# Designing a minibinder against a Sebaldella GCN5-related N-acetyltransferase

The target is a GCN5-related N-acetyltransferase from Sebaldella, or possibly one domain of that protein. The binding site spans two helical stretches and an adjoining loop, and mixes exposed charges with hydrophobic surface.

Target sequence: MISYRKAGKSDIDELVRIRSIFLEEYDRENHLNNKENVDKEVEKYLQKFMDTEIFTGFVAEKDDKIVGTSAIAFYDILPAALYMNGKLGYISNVFVFPEYRKQGIAKKLFELAVNEGLDRNCSKLTLHASKDGEPVYKKFGFVKTATEMEYVNEKFYNTKK

Starting binder, 83 residues: MPMTEEELEEAIYATQRRLNKALGDPRAFVSLLFAINDAIDDWEGDPEAAREKIDRIIEANGADPEFAADVRELARLYRELDR

Modelled complex:
């Protein structure tokens, strides 16, 4: 009854809506303070990169409605031993609407993204895990690293309340 | 004697690495991990169904005793992670 497929450009409006819901769950305050700008940037990104070598989205469907998503973005960096060819995949947007959770849908969507990364010859796959997602990703061979650092440029977003 | 979080994570990683090396194919390794996860999802409601799925996974991969032991160990570790 649940079917899975790659996302296409006809899905963009719905994917923007779902991404907004996902981000509200993930980081409610920052997303709500920036929602209009984020939605616009997500649409711009998907219009530009959907169906290209840069980005692949996946959807789970029931009764002609999207009930879950996943995605992988591809990029090149300077190689090292643990990413020998410099080809990386960043998995994101793993989301299932609450009424469809605990049916293996998120795990299947994640598998599709991982397999896409492997099929595209990525030497390393990365993601950011929520607290609830961390045990799931560990079961699929992902490990936490101790060395990533980040600088968030506050010029790009509103931090009000 | 319960494992610390770090000991559990190291045991999972070590077991996964042995299975990955035994399969020699990243696609097969990912498929194995998803199959083991599907099996343990049944554990709370129907542990016999979960054990039967684990047995089928082992048989599908040639039933080598060391491979079988690692699959069973990984399944046990995943259940401990879920606690």
């Amino acid at each position: 009854m649940i079917s899975y497929r790659k996302a296409g450009k006809s899905d963009i409006d719905e994917l923007v809506r779902i991404r907004s819901i996902f981000l509200e769950e993930y980081d409610r305050e920052n997303h709500l303070n920036n929602k209009e700008n984020v939605d616009k940037e997500v649409e711009k990104y998907l219009q530009k990169f959907m169906d290209t070598e840069i980005f692949t989205g996946f959807v789970a469907e029931k009764d002609d409605k999207i009930v879950g998503t996943s995605a992988i973005a591809f990029y090149d960096i300077l190689p090292a031993a643990l990413y020998m060819n410099g080809k990386l995949g960043y998995i994101s947007n793993v989301f299932v609407f609450p009424e469809y959770r605990k049916q293996g849908i998120a795990k299947k969507l994640f598998e599709l993204a991982v397999n896409e990364g492997l099929d595209r010859n990525c030497s390393k796959l990365t993601l950011h895990a929520s607290k609830d997602g961390e045990p799931v990703y560990k079961k699929f061979g992902f490990v936490k690293t101790a060395t990533e650092m980040e600088y968030v440029n506050e010029k790009f977003y509103n931090t009000k309340k | 004697m319960p494992m610390t979080e770090e000991e559990l994570e190291e045991a999972i990683y070590a077991t996964q690495r042995r299975l990955n090396k035994a399969l020699g194919d990243p696609r097969a390794f990912v498929s194995l991990l998803f199959a083991i996860n599907d099996a343990i999802d049944d554990w709370e409601g129907d542990p016999e169904a979960a054990r039967e799925k684990i047995d089928r996974i082992i048989e599908a991969n040639g039933a080598d005793p060391e491979f079988a032991a690692d699959v069973r160990e990984l399944a046990r570790l995943y259940r401990e992670l879920d606690r």

One helical stretch of the target presents Lys107, Phe110, Glu111, Val114, Asn115, Leu118 and Asp119. The other contributes Pro135, Lys138, Lys139 and Phe140, followed by the loop residues Gly141, Phe142 and Val143. The binder approaches with helices 1, 2 and 4.

All structures and outcomes here come from computer models, and none has been checked in the lab. Each variant is compared with the parent sequence, meaning the best design up to that point.

## Variant 1: I12Q+R27P+Y78Q

I12Q+R27P+Y78Q leaves predicted binding about where it was. In binder helix 2, Arg27 forms a salt bridge with target Asp119, hydrogen bonds to Asn115 and rests against Leu118, whereas proline only grazes Leu118. In helix 4, Gln78 still lies against target Lys139 but lacks the tyrosine's hydrogen bond to its backbone. Position 12 in helix 1 is marginal either way.

Binder Asn37 and Leu81 also lose touch with Lys139. The contacts do not explain why these losses cost so little, and the starting sequence remains the parent.

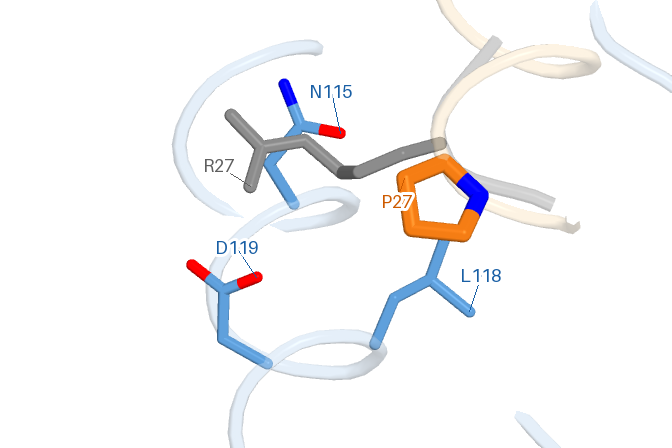
R27P near target Asn115, Leu118 and Asp119, with the old side chain in gray, the new one in orange and target residues in blue. The close-ups each come from a single predicted structure, whose polar contacts are dashed; the text goes by what most predictions agree on, which may be fewer bonds.

## Variant 2: N37D

N37D is expected to enhance affinity. Asn37, in binder helix 2, simply leans on target Lys139. Aspartate keeps that contact, reaches Phe140 and forms salt bridges with Lys107 and Lys139. Neighboring binder Asp38 also pairs with Lys107.

Asparagine and aspartate are nearly the same size, so the likely benefit is a negative charge placed between target lysines with little change in shape. N37D is carried forward.

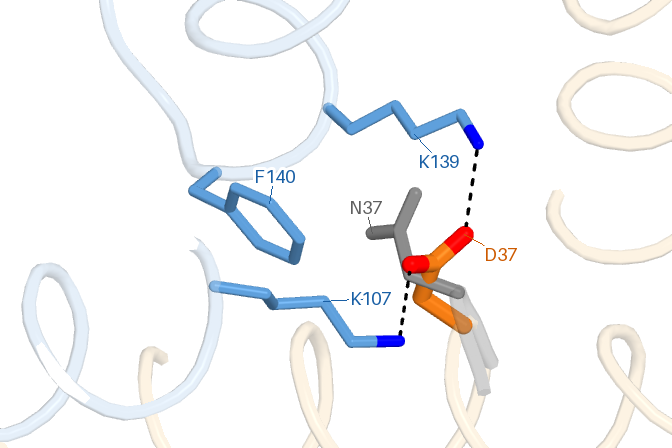
N37D with target Lys107, Lys139 and Phe140.

## Variant 3: E9A+Q16M+L81F

Computed binding goes down with E9A+Q16M+L81F. In binder helix 1, alanine gives up both the salt bridge and the side-chain packing that Glu9 has with target Lys138. Met16 lies against target Lys139, Phe140 and Gly141, but cannot reproduce the hydrogen bonds from Gln16 to the backbone of Lys138 and Lys139.

In helix 4, Phe81 meets target Pro135 and Lys139 just as leucine does, while binder Asp37 loses its packing against Lys139. The missing polar interactions are plausible causes, though no single mutation can be blamed. The parent is kept.

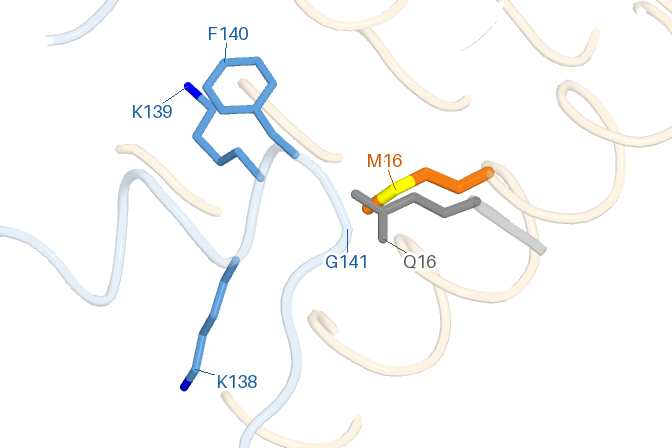
Q16M with target Lys138, Lys139, Phe140 and Gly141.

## Variant 4: E9W

E9W makes little difference to predicted affinity. Tryptophan trades the glutamate's salt bridge with target Lys138 for a broad ring against Lys138 and Pro135. Binder Tyr13 gains contact with Lys138, and Leu81 loses Pro135.

Lysine has a long hydrocarbon stem beneath its charged tip, so covering that stem may be worth about as much as pairing with the charge. The parent retains Glu9.

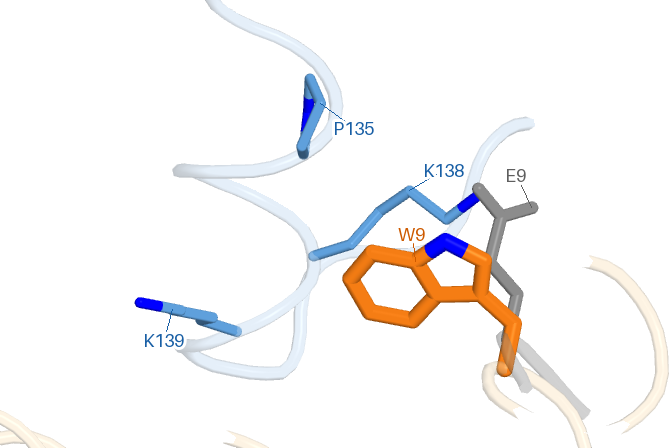
E9W with target Pro135, Lys138 and Lys139.

## Variant 5: Q16R

The Q16R variant is predicted to bind much more weakly. Arginine still hydrogen bonds to the backbone of target Lys138 and Lys139, but packing suffers elsewhere: binder Glu9 loses it with Lys138, Tyr13 with Val143, and Leu81 with Pro135.

A longer, positively charged side chain may be hard to accommodate beside these lysines without shifting the binder. Gln16 stays.

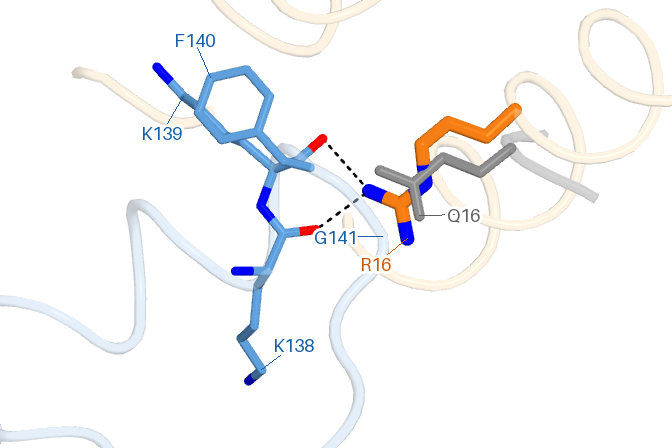
Q16R with target Lys138, Lys139, Phe140 and Gly141.

## Variant 6: F34M

With F34M, computed binding is essentially unchanged. Phe34, in binder helix 2, nestles among target Lys107, Phe110, Glu111 and Phe140. Methionine keeps Lys107 and Glu111 and adds Lys108, but leaves both aromatic rings.

Binder Val30 shifts from target Leu118 to Phe140, Asp37 loses Phe140, and Glu5 forms a salt bridge with Lys138. These rearrangements may roughly cancel out. The mutation is not adopted.

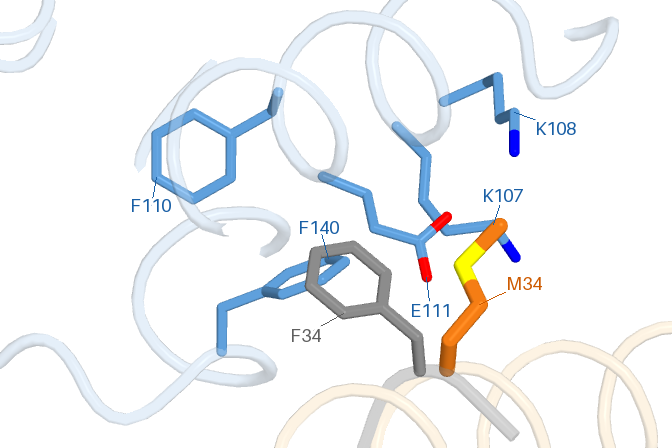
F34M with target Lys107, Lys108, Phe110, Glu111 and Phe140.

## Variant 7: P65A

P65A has no appreciable effect on predicted binding. Position 65 is in binder helix 4, and neither proline nor alanine engages the target consistently, which fits the neutral result. The parent stays the same.

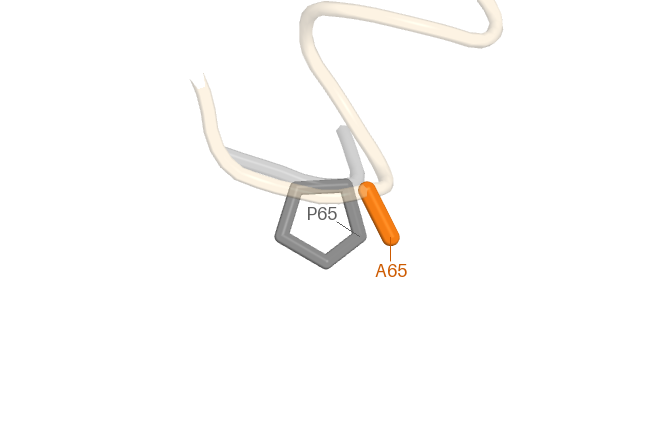
P65A, with no target residue near enough to be shown.

## Variant 8: L81W

L81W is predicted to boost binding. Leu81, in binder helix 4, touches target Pro135 and Lys139. Tryptophan preserves those contacts, extends to Lys138 and hydrogen bonds to the backbone of Pro135.

The indole ring probably suits this spot because it offers both a flat surface for the proline ring and lysine stems, and an NH for a backbone carbonyl. Phenylalanine, seen only alongside other mutations, has no such donor and gains no new partner. L81W joins N37D in the parent sequence.

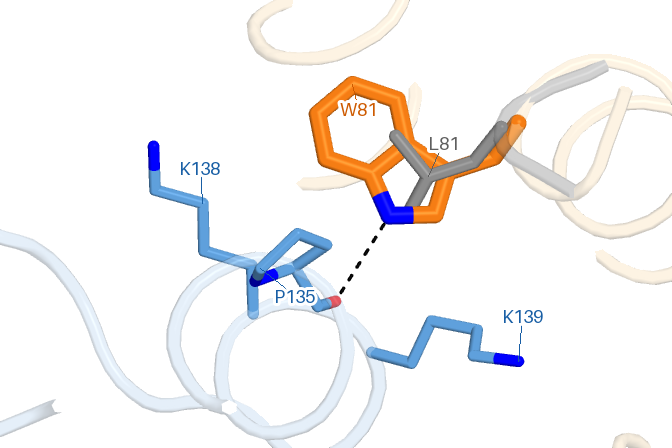
L81W with target Pro135, Lys138 and Lys139.

## Variant 9: F34M

On the parent containing Trp81, F34M is expected to reduce affinity. Methionine contacts target Lys107, Glu111 and Phe140 but misses Phe110, which phenylalanine reaches. Binder Arg27 and Val30 both come away from Leu118, and Asp37 from Phe140, although Val30 picks up Phe140. Binder Glu9 also ends up near the like-charged target Glu134.

Since the same mutation is neutral in variant 6, its cost appears to depend on how the surrounding interface settles. Phe34 is retained.

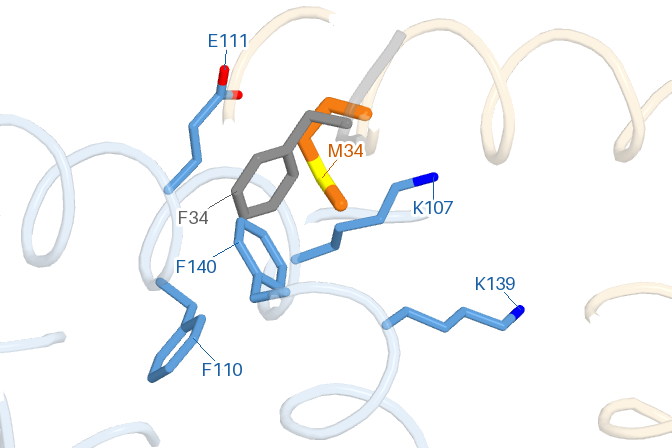
F34M with target Lys107, Phe110, Glu111, Lys139 and Phe140.

## Variant 10: L33F+F34M+D37G

Computed binding drops sharply with L33F+F34M+D37G. In the parent, all three positions in binder helix 2 touch target Phe140, and Asp37 also bridges Lys107 and Lys139. The variant has no reliably modelled binding arrangement, so its new contacts cannot be described.

Glycine removes the charge and tends to destabilize helices, while the other mutations reshape the hydrophobic face. Any of these could contribute. The variant is set aside.

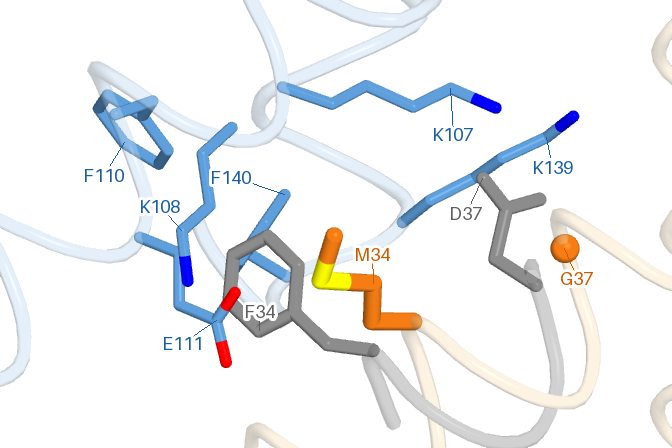
F34M and D37G with target Lys107, Lys108, Phe110, Glu111, Lys139 and Phe140.

## Variant 11: E66A

Predicted affinity holds steady with E66A. This position in binder helix 4 has no lasting contact with the target before or after, so removing its charge sacrifices no interface salt bridge. Glu66 remains in the parent.

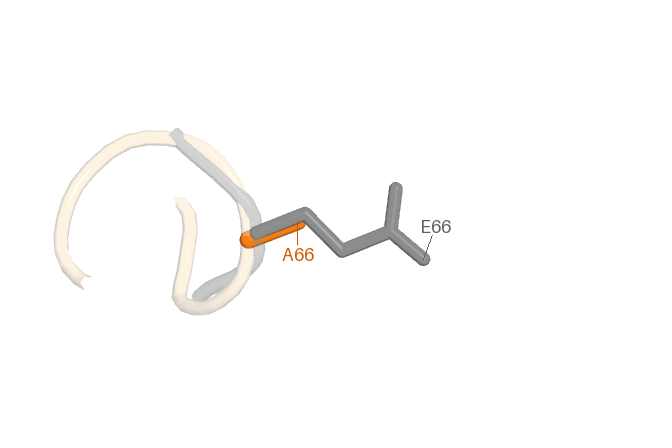
E66A, which has no target residue close enough to draw.

## Variant 12: Y13I+F34Q+D41S

Y13I+F34Q+D41S is predicted to diminish binding greatly. In binder helix 1, Ile13 maintains the tyrosine's contact with target Val143. In helix 2, Gln34 touches Phe140 and hydrogen bonds to the Lys139 backbone, but abandons Lys107, Phe110 and Glu111. Ser41 loses the aspartate's salt bridge with Lys107.

Elsewhere, binder Glu9 no longer lies against Lys138, Gln16 loses its bond to Lys139, and Arg27 leaves Leu118. A new hydrogen bond seems poor compensation for so much lost contact, though the individual effects cannot be separated. None of these mutations is kept.

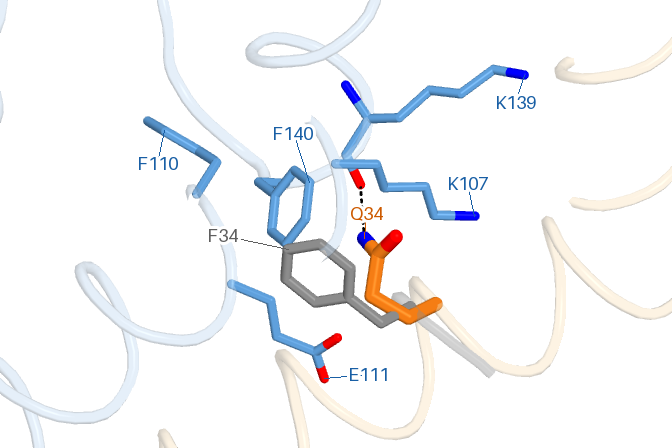
F34Q with target Lys107, Phe110, Glu111, Lys139 and Phe140.

## Variant 13: E9W+S31A+L32V

The E9W+S31A+L32V variant is predicted to bind more tightly. Binder Trp9 lies against target Lys138, without the salt bridge that glutamate makes. Positions 31 and 32 in helix 2 have no persistent target partners in either design.

The contacts do not account for the gain. E9W alone is neutral on the earlier parent, so it may work differently alongside Trp81, or the other mutations may adjust the binder's own structure. Alanine, for example, generally favors helices more than serine does. All three are carried forward.

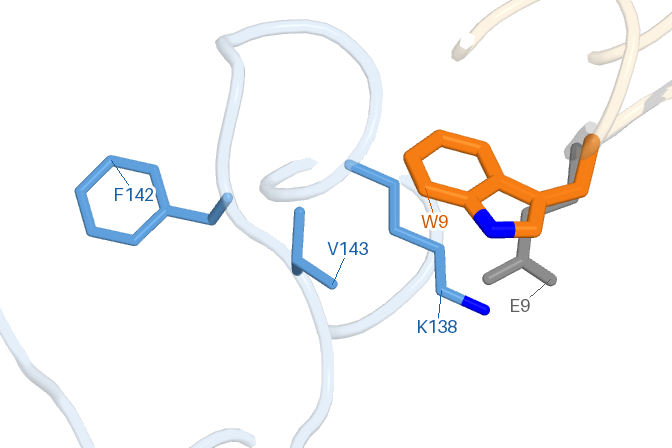
E9W with target Lys138, Phe142 and Val143.

## Variant 14: W9D

W9D is expected to reduce affinity. Aspartate forms a salt bridge and a backbone-mediated hydrogen bond with target Lys138, and binder Ile12 moves against that lysine. However, position 9 no longer packs along it.

Both glutamate and tryptophan can cover the lysine's stem, whereas aspartate may be too short. An opposite charge alone does not appear to be enough here, and Trp9 stays.

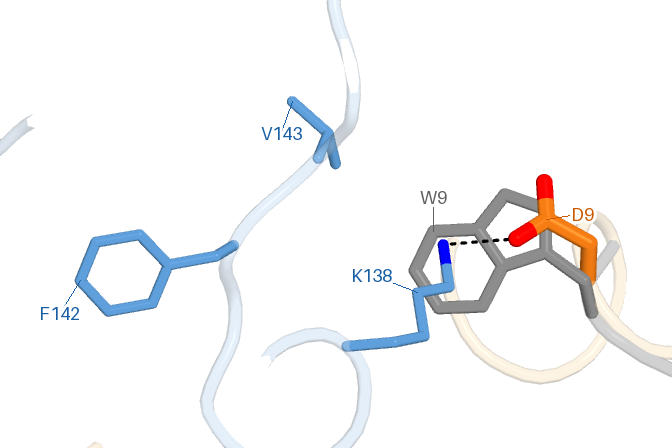
W9D with target Lys138, Phe142 and Val143.

## Variant 15: Q16R

Computed binding goes down when Q16R is made on the current parent. As in variant 5, the hydrogen bonds to the backbone of target Lys138 and Lys139 survive while other contacts loosen. Binder Tyr13 again loses Val143, Val30 loses Val114, and Trp81 loses Lys138.

The penalty is smaller this time, but it again suggests that arginine's bulk or charge disturbs the fit. The parent is unchanged.

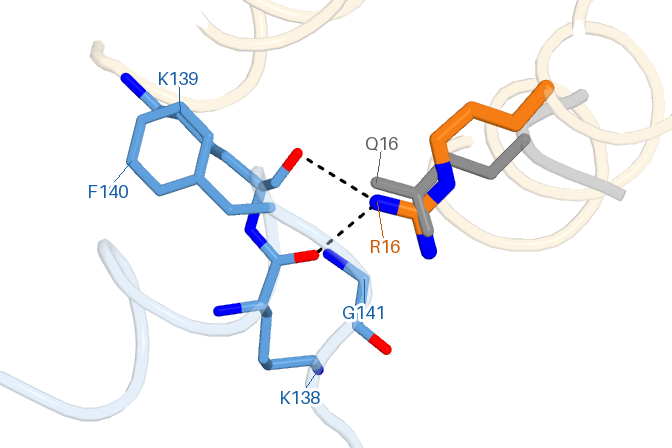
Q16R beside target Lys138, Lys139, Phe140 and Gly141.

## Variant 16: Q16M

Q16M by itself is predicted to diminish binding. Methionine rests against target Lys139 and Gly141 but forfeits the glutamine's backbone hydrogen bonds, and binder Asp37 loses its packing against Lys139.

This suggests that Q16M contributes to the decline in variant 3. Taken with the arginine results, it points to a need for a neutral hydrogen-bonding side chain of moderate size. Gln16 is kept.

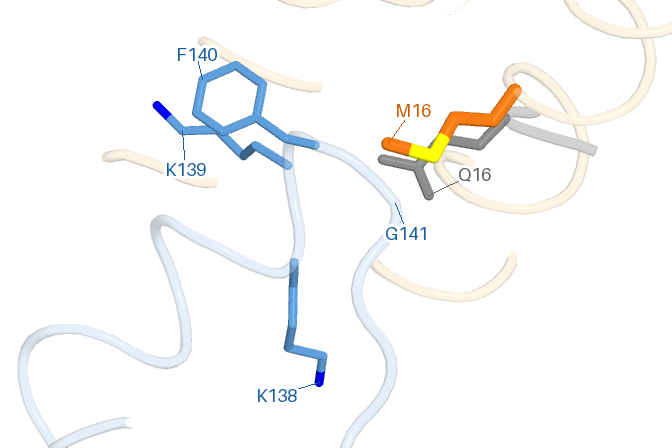
Q16M beside target Lys138, Lys139, Phe140 and Gly141.

## The final design

The best design overall is variant 13, which carries E9W+S31A+L32V+N37D+L81W relative to the start. It is predicted to bind far more tightly than the starting sequence, and its interface is modelled with confidence.

Final binder sequence: MPMTEEELWEAIYATQRRLNKALGDPRAFVAVLFAIDDAIDDWEGDPEAAREKIDRIIEANGADPEFAADVRELARLYREWDR

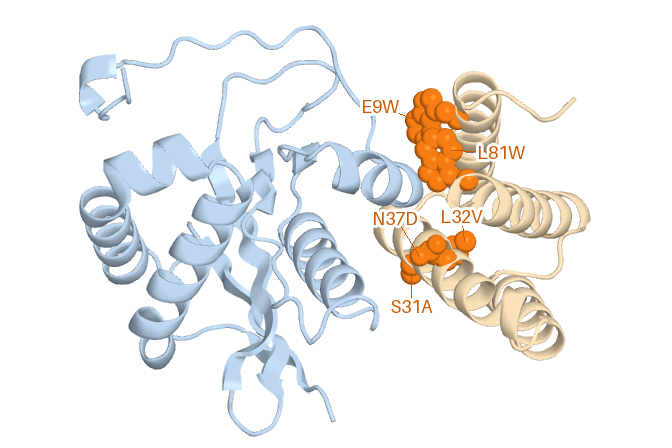
The final complex, with the target in pale blue, the binder in pale orange and side chains that differ from the start as orange spheres.

## What this target wants from a binder

The predictions favor acidic side chains facing target Lys107 and Lys139. Binder Asp37 has the clearest support, with Asp38, Asp41 and Asp82 completing the salt bridges. Beside them, binder Pro26, Val30, Leu33 and Phe34 cover the hydrophobic surface formed by target Phe110, Val114, Leu118 and Phe140. Phenylalanine is the safer choice at 34, since methionine at best matches it.

Around target Pro135, Lys138 and Lys139, the models favor broad side-chain coverage and hydrogen bonds to the backbone. Binder Trp81 supplies both, Gln16 supplies hydrogen bonds without extra charge, and position 9 does best with a side chain long enough to lie along Lys138. Binder Tyr13, Arg27 and Tyr78 also contact the target, but none is tested alone, and the latter two can be replaced in one combination at little predicted cost.

The predictions argue against arginine or methionine at binder position 16, aspartate in place of Trp9, and combinations that remove Phe34 together with a neighboring acidic residue. Alanine at 65 or 66, away from the interface, offers no computed benefit.